Client: The target is PRTRC system protein C from Comamonadaceae: MALIAKTISRTFKFNGMTLADPSPEMDMETVKRFYANQYPELLNSVVEGPVTKGTVSTYTFIRAVGAKG

The starting antibody Fv, numbered sequentially along each chain, is: VH: QVQLVQSGAEVKKPGSSVKVSCKASGGSSSYYLISWVRQAPGQGLEWMGGILEHLGMANYAQKFQGRVTITADESTSTAYMELSSLRSEDTAVYYCARARLGKKGFNMDVWGKGTTVTVSS VL: QSVLTQPPSVSAAPGQKVTISCSGSSSNNGHPEFSWYQQLPGTAPKLLIYDNNKRPSGIPDRFSGSKSGTSATLGITGLQTGDEADYYCGTDDYSGAMIPVFGGGTKLTVL

The predicted pose of the binder on its target:
Amino acid sequence: MALIAKTISRTFKFNGMTLADPSPEMDMETVKRFYANQYPELLNSVVEGPVTKGTVSTYTFIRAVGAKG
Amino acid sequence: QVQLVQSGAEVKKPGSSVKVSCKASGGSSSYYLISWVRQAPGQGLEWMGGILEHLGMANYAQKFQGRVTITADESTSTAYMELSSLRSEDTAVYYCARARLGKKGFNMDVWGKGTTVTVSS
Amino acid sequence: QSVLTQPPSVSAAPGQKVTISCSGSSSNNGHPEFSWYQQLPGTAPKLLIYDNNKRPSGIPDRFSGSKSGTSATLGITGLQTGDEADYYCGTDDYSGAMIPVFGGGTKLTVL
Repeated sequence: MALIAKTISRTFKFNGMTLADPSPEMDMETVKRFYANQYPELLNSVVEGPVTKGTVSTYTFIRAVGAKG
Repeated sequence: QVQLVQSGAEVKKPGSSVKVSCKASGGSSSYYLISWVRQAPGQGLEWMGGILEHLGMANYAQKFQGRVTITADESTSTAYMELSSLRSEDTAVYYCARARLGKKGFNMDVWGKGTTVTVSS
Repeated sequence: QSVLTQPPSVSAAPGQKVTISCSGSSSNNGHPEFSWYQQLPGTAPKLLIYDNNKRPSGIPDRFSGSKSGTSATLGITGLQTGDEADYYCGTDDYSGAMIPVFGGGTKLTVL
């Protein structure tokens, strides 16, 4: 029986959008900052996950909800 | 092994636009940002923006937001930088560079030879 | 907003050692990784150091890099007249969205 190694890829979700992995070396905070040029609200988010299905791990950026008052 | 070949020198009048090309040859760059860095005479390096070619996603330095447009044609491995509303202060050498996006930073490991843009009346 | 501050110039004699500093302003919680570039007169910049202290293939070990907090240092030993160049540090801005930034550059004169 042969062992088969599979490459795990990453994908990201924010606000119902699917965002591709900019670079597999990039850590989660850096991915968030990369996309924050286009989506500044990401700077106030936390990352959850991954949820892995097959060869894809999905990370989700969740807006931090401030309870003011 | 990877080379970045830029378009030739340009002489422009104030108020016009310039579009510089940067063709990558000798390799694949799926996870590289093609960055544009300019250098005015006697000055330092200034990052303008960059594009992930396979995503078509461009990021810009705030100073250039609204005047610069960076695009790519993945089929020809060519990135383009267009700077509009040119002023004499835009006279500079414009470099493209391939940026490897690391864990918490970047390194620009391949540079084009530069494209001189002169803005004069 | 982030600024990388380098001394405008440094000088030393052939065979000596020199260091070039690159001081970042404090960013929130960022732990930037620094790169260094050499620009010989009339040429494009060339990568010397990446990930704070790593050398690309072909860069001799007399070039070294180090990092302390938000600051970086380039070291050059055994100076040669061919090392006369402008040297730039680079990193991610870390003040918000990811924005590459360069220091102002340091002119090295070998006398």

Consultant: Every structure and binding effect here is a computed prediction, not a measurement.

Client: The first step pairs VH L52->W with VL I99->T. The leucine rests on target P22 and F34, while the isoleucine grazes N37. How does that look for binding?

Consultant: Unremarkable, with predicted binding about unchanged. The tryptophan also reaches target A20 and D21, but VH L55 loses A20, so the gain may be only a trade. The threonine stays peripheral. We keep the starting design.

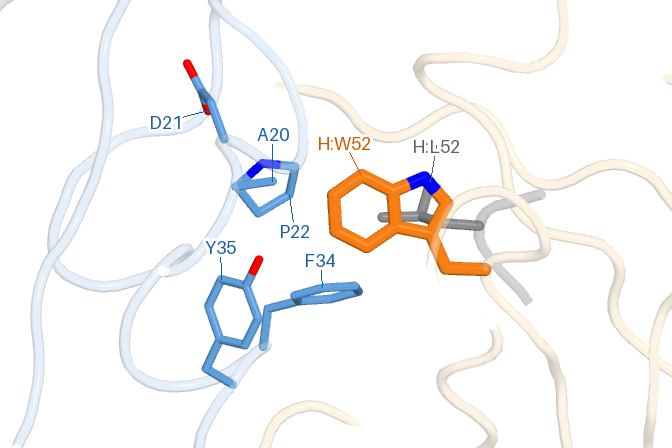
VH L52->W beside target A20, D21, P22, F34 and Y35, with the old side chain gray, the new one orange and the target blue. Dashes in these pictures mark polar contacts in a single prediction; a bond that most other predictions lack is treated as absent in the text.

Client: VH N59 hydrogen-bonds to the backbone of target F34 and touches N37. Does N59->D cost us anything?

Consultant: No cost; modelled binding holds. The aspartate bonds to target N37 instead, plausibly an even exchange. It isn't carried forward.

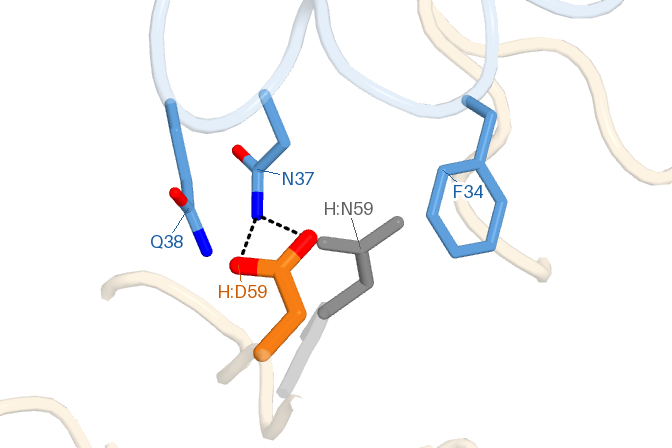
VH N59->D with target F34, N37 and Q38.

Client: VH L101 contacts target S23, M26 and F34; VH K103 meets D27 and T30; VL M98 lies against M26, T30, R33 and F34. Any penalty from combining VH L101->Y, VH K103->L and VL M98->G?

Consultant: Yes, a predicted penalty. Backbone bonds to target D27 and R33 survive, but the tyrosine keeps only M26, and glycine gives up all the methionine's packing. VH K104 also loses its salt bridge. Thinner packing is a likely cause, though no mutation is isolated.

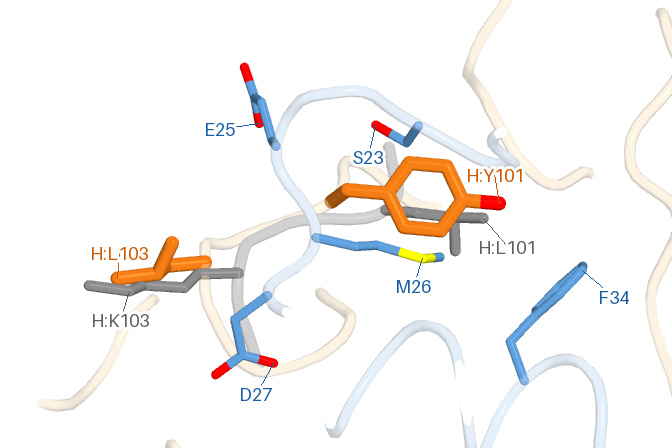
VH L101->Y and K103->L with target S23, E25, M26, D27 and F34.

Client: Is VH L101->R alone deleterious, replacing that leucine against target M26 and F34?

Consultant: Yes, deleterious in the model. Arginine leaves those hydrophobic residues for target S23 and E25, taking over the E25 salt bridge from VH R100. It seems to sacrifice packing for no net gain in charge pairing.

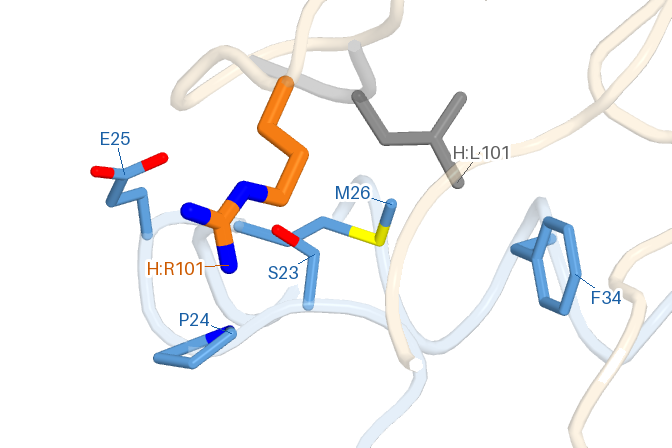
VH L101->R with target S23, P24, E25, M26 and F34.

Client: How do VH G102->H, VH K104->R and VL S95->G look together? The glycine skims target E25 and M26, the lysine forms a salt bridge with D27, and the serine has no stable contact.

Consultant: Unremarkable; computed binding is much the same. Position 104 loses the salt bridge but gains a backbone bond to target R33, perhaps compensating. The other new residues only brush the target. The start remains the best design so far.

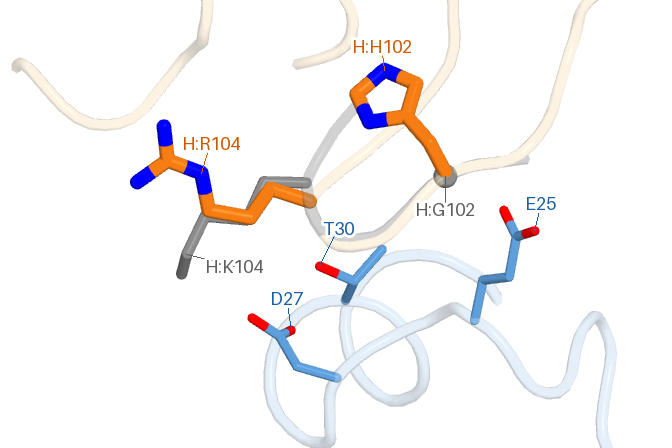
VH K104->R and G102->H near target E25, D27 and T30.

Client: Do VH N59->S and VL Y94->W cost us anything? The asparagine meets target F34 and N37, and the tyrosine leans on R33.

Consultant: Yes, predicted binding drops. Tryptophan still rests on target R33, but serine keeps only N37, and VH A58 loses its backbone bond to target Q38. Those missing hydrogen bonds may be responsible, though either mutation could contribute.

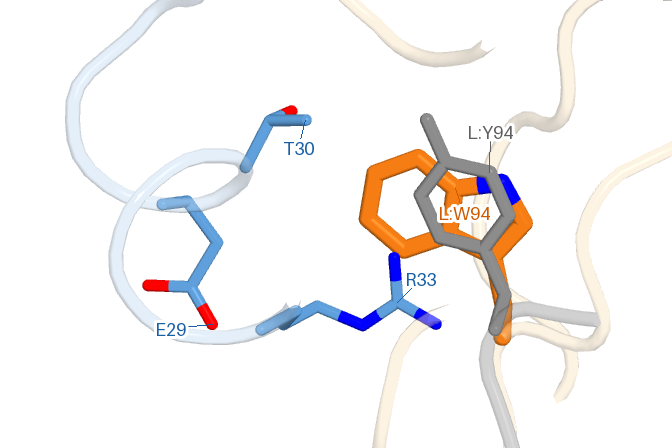
VL Y94->W with target E29, T30 and R33.

Client: Any penalty from VH Y31->Q with VL A97->D and M98->Y? The tyrosine touches target P24, the alanine A36 and N37, and the methionine M26, T30, R33 and F34.

Consultant: None predicted, and no bonus either. Aspartate adds hydrogen bonds to target R33 and N37, while glutamine lets go of P24 and the new tyrosine misses M26 and F34. Bonds to target D27 also disappear. Gains and losses apparently cancel, and nothing is kept.

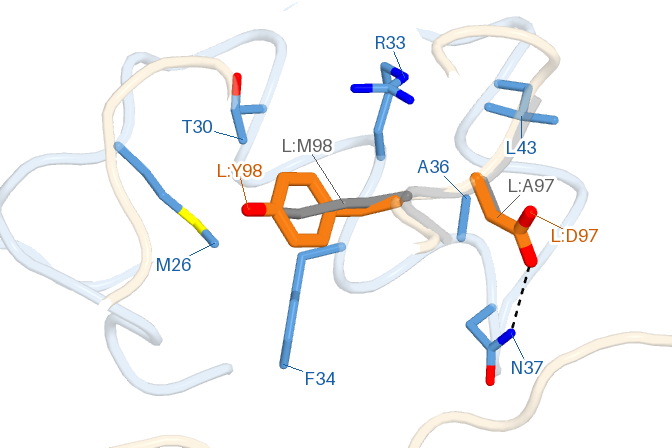
VL M98->Y and A97->D with target M26, T30, R33, F34, A36, N37 and L43.

Client: Are VH L52->I, L55->S and A58->S deleterious? The old residues contact target P22 and F34, A20, and Q38, respectively.

Consultant: Yes, expected binding weakens. Positions 52 and 58 keep their partners, but VH S55 hardly reaches target A20. Elsewhere, VH R100 loses target E25 and VH L101 loses M26. These losses may outweigh some new packing around target F34.

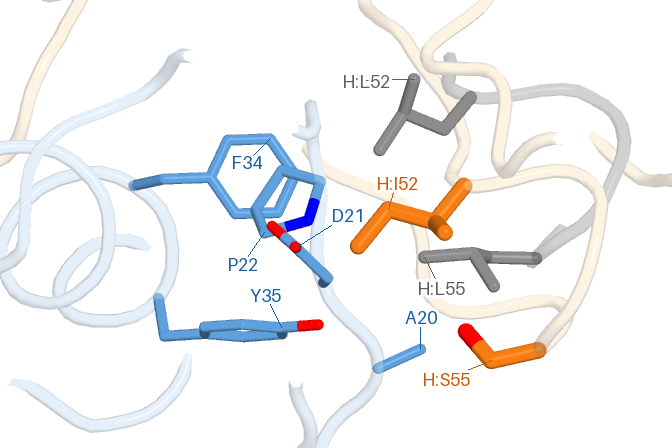
VH L52->I and L55->S with target A20, D21, P22, F34 and Y35.

Client: How does VH K104->R look alongside VL H31->Y? The lysine pairs with target D27; the histidine has no consistent partner.

Consultant: Promising: predicted binding improves, making this the best design so far. Here the arginine retains the salt bridge. VH N59 shifts its hydrogen bond from target F34 to Q38, and the VL M98 backbone bonds to target N37. The tyrosine makes no lasting contact but might act indirectly, so neither mutation gets sole credit.

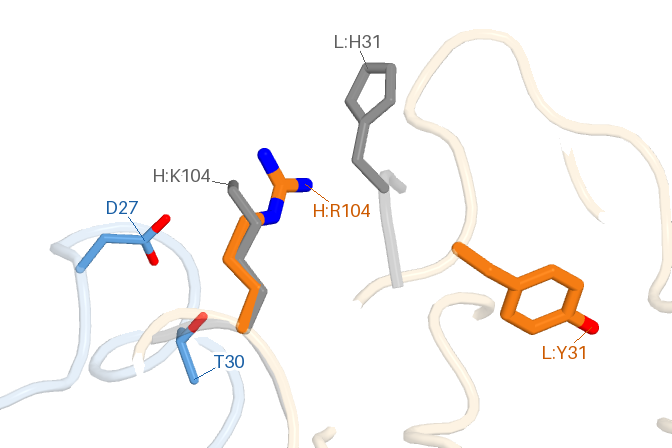
VH K104->R and VL H31->Y with target D27 and T30.

Client: With both carried forward, VH N59 touches target N37 and bonds to Q38. Does N59->D cost anything now?

Consultant: Yes, modelled binding falls. Aspartate keeps the same contacts, so they don't explain it. A mutation tolerated in one background can hurt in another.

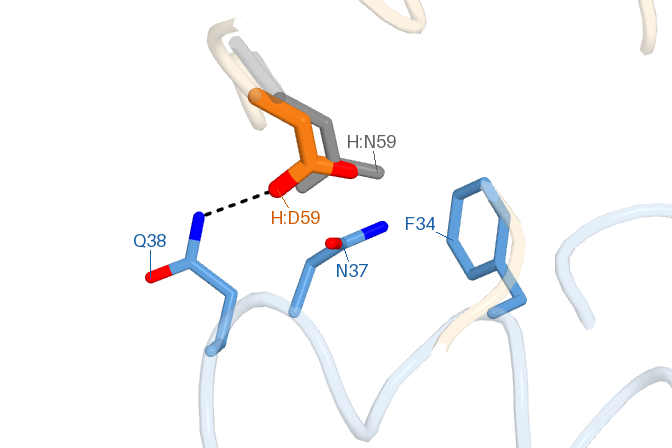
VH N59->D beside target F34, N37 and Q38.

Client: VH K103 lies against target D27, and its backbone bonds to D27 and T30. Any penalty from K103->I?

Consultant: Yes, a computed penalty, although all those contacts persist. Losing a positive charge near acidic target D27 might matter, or the branched side chain might strain the loop.

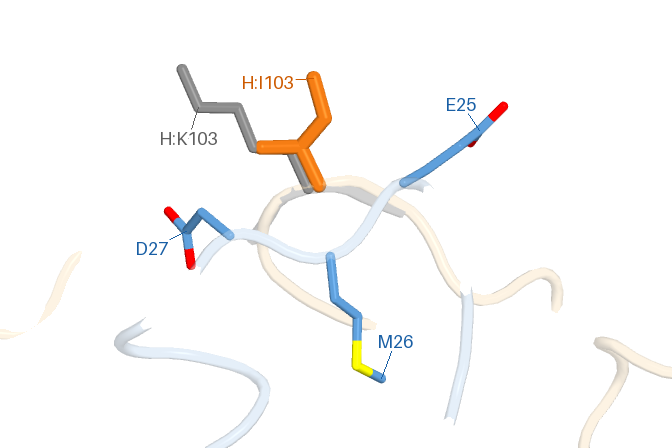
VH K103->I with target E25, M26 and D27.

Client: Is VH L101->P deleterious? The leucine now touches target M26 and makes a backbone bond to S23.

Consultant: No; it is predicted to be advantageous, and gives the best design so far. Proline sits against target S23 without the hydrogen bond, and the VH R100 salt bridge goes, but VH F106 settles onto target M26 and F34. The compact, rigid proline may shape the loop so that phenylalanine covers this hydrophobic patch.

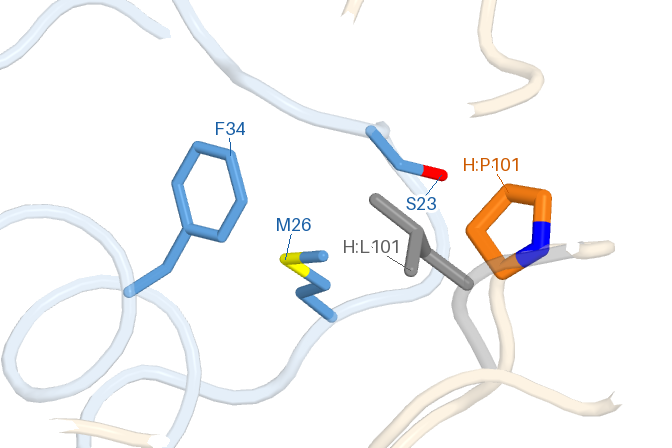
VH L101->P with target S23, M26 and F34.

Client: From there, how do VH P101->L, VH G102->R and VL E33->Y look? The proline meets target S23, the glycine grazes E25 and M26, and the glutamate has no regular contact.

Consultant: Poor; predicted binding deteriorates. Leucine regains target M26, but VH F106 loses both M26 and F34. The arginine is marginal and the tyrosine finds no stable partner. That fits proline's proposed role, though the reversal isn't isolated.

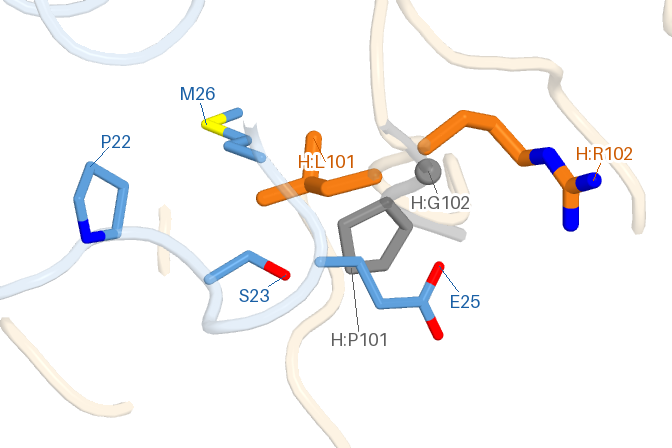
VH P101->L and G102->R with target P22, S23, E25 and M26.

Client: Do VH Y31->F, VH F106->P and VL M98->W cost us anything? The tyrosine spans target P22 to P24, the phenylalanine covers M26 and F34, and the methionine meets T30, R33, F34 and N37.

Consultant: Yes, a great deal of predicted binding is lost. The new proline makes no lasting contact, the tryptophan drops target T30 and N37, and VH F31 drops P22. Uncovering the hydrophobic patch is a plausible cause, but all three mutations may contribute.

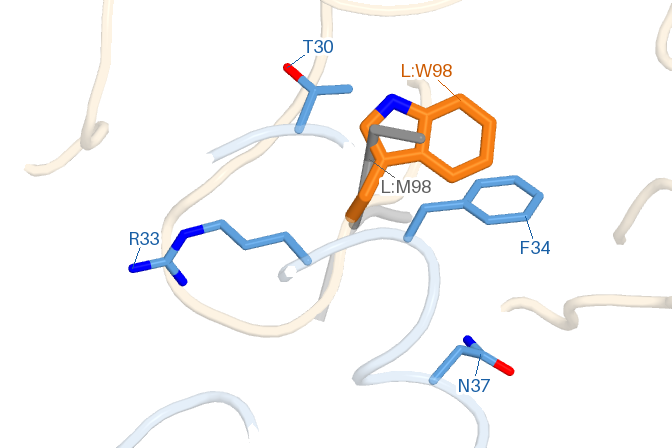
VL M98->W with target T30, R33, F34 and N37.

Client: Any penalty from VH H54->R, M57->I and G102->R? The histidine brushes target D21 and P22, the methionine rests on F34, Y35 and Q38, and the glycine skims E25 and M26.

Consultant: None; it's a predicted bonus, and all three are kept. VH R54 hydrogen-bonds to the backbone of target D21 and P22, isoleucine preserves the methionine's contacts, and VH R102 stays peripheral. Arginine is a good donor to backbone carbonyls, which may explain the gain, although this step doesn't separate the mutations.

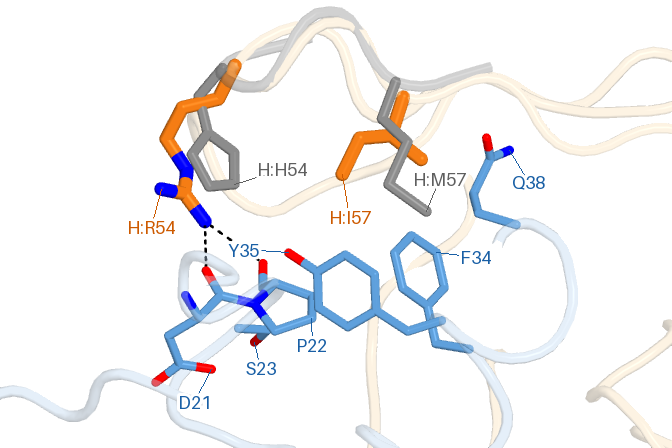
VH M57->I and H54->R with target D21, P22, S23, F34, Y35 and Q38.

Client: Which design is best overall?

Consultant: That one, with far better predicted binding than the start and a confidently modelled interface. It carries VH H54->R, M57->I, L101->P, G102->R and K104->R, plus VL H31->Y: VH: QVQLVQSGAEVKKPGSSVKVSCKASGGSSSYYLISWVRQAPGQGLEWMGGILERLGIANYAQKFQGRVTITADESTSTAYMELSSLRSEDTAVYYCARARPRKRGFNMDVWGKGTTVTVSS VL: QSVLTQPPSVSAAPGQKVTISCSGSSSNNGYPEFSWYQQLPGTAPKLLIYDNNKRPSGIPDRFSGSKSGTSATLGITGLQTGDEADYYCGTDDYSGAMIPVFGGGTKLTVL

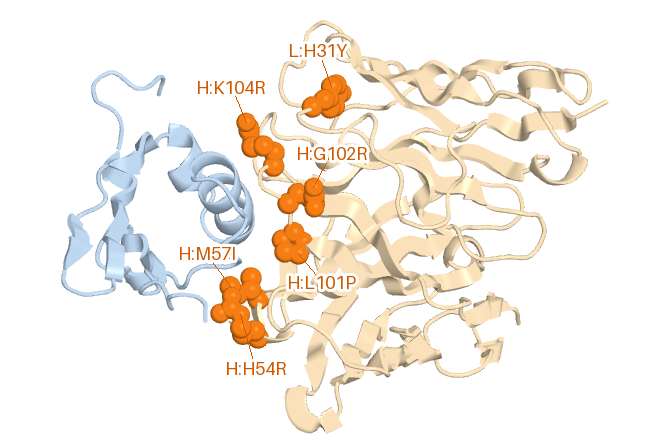
The whole final complex, with the target pale blue, the binder pale orange and side chains that differ from the start as orange spheres.

Client: So what does this target want from a binder?

Consultant: The predictions favor hydrophobic cover around target M26 and F34, supplied by VH L52, I57 and F106 and VL M98, with proline at VH 101. At the edges, VH Y31 and L55 and VL Y94 add packing.

They also favor positive side chains at VH 103 and 104 beside target D27, a neutral amide at VH 59 by N37 and Q38, and possibly a long hydrogen-bond donor at VH 54. Target R33 is held by backbone bonds from VL 94, 96 and 98.

They argue against arginine at VH 101, isoleucine at VH 103 and aspartate at VH 59 once it bonds to target Q38. Less certainly, since those mutations come in groups, avoid shrinking VH L55, VH F106 or VL M98.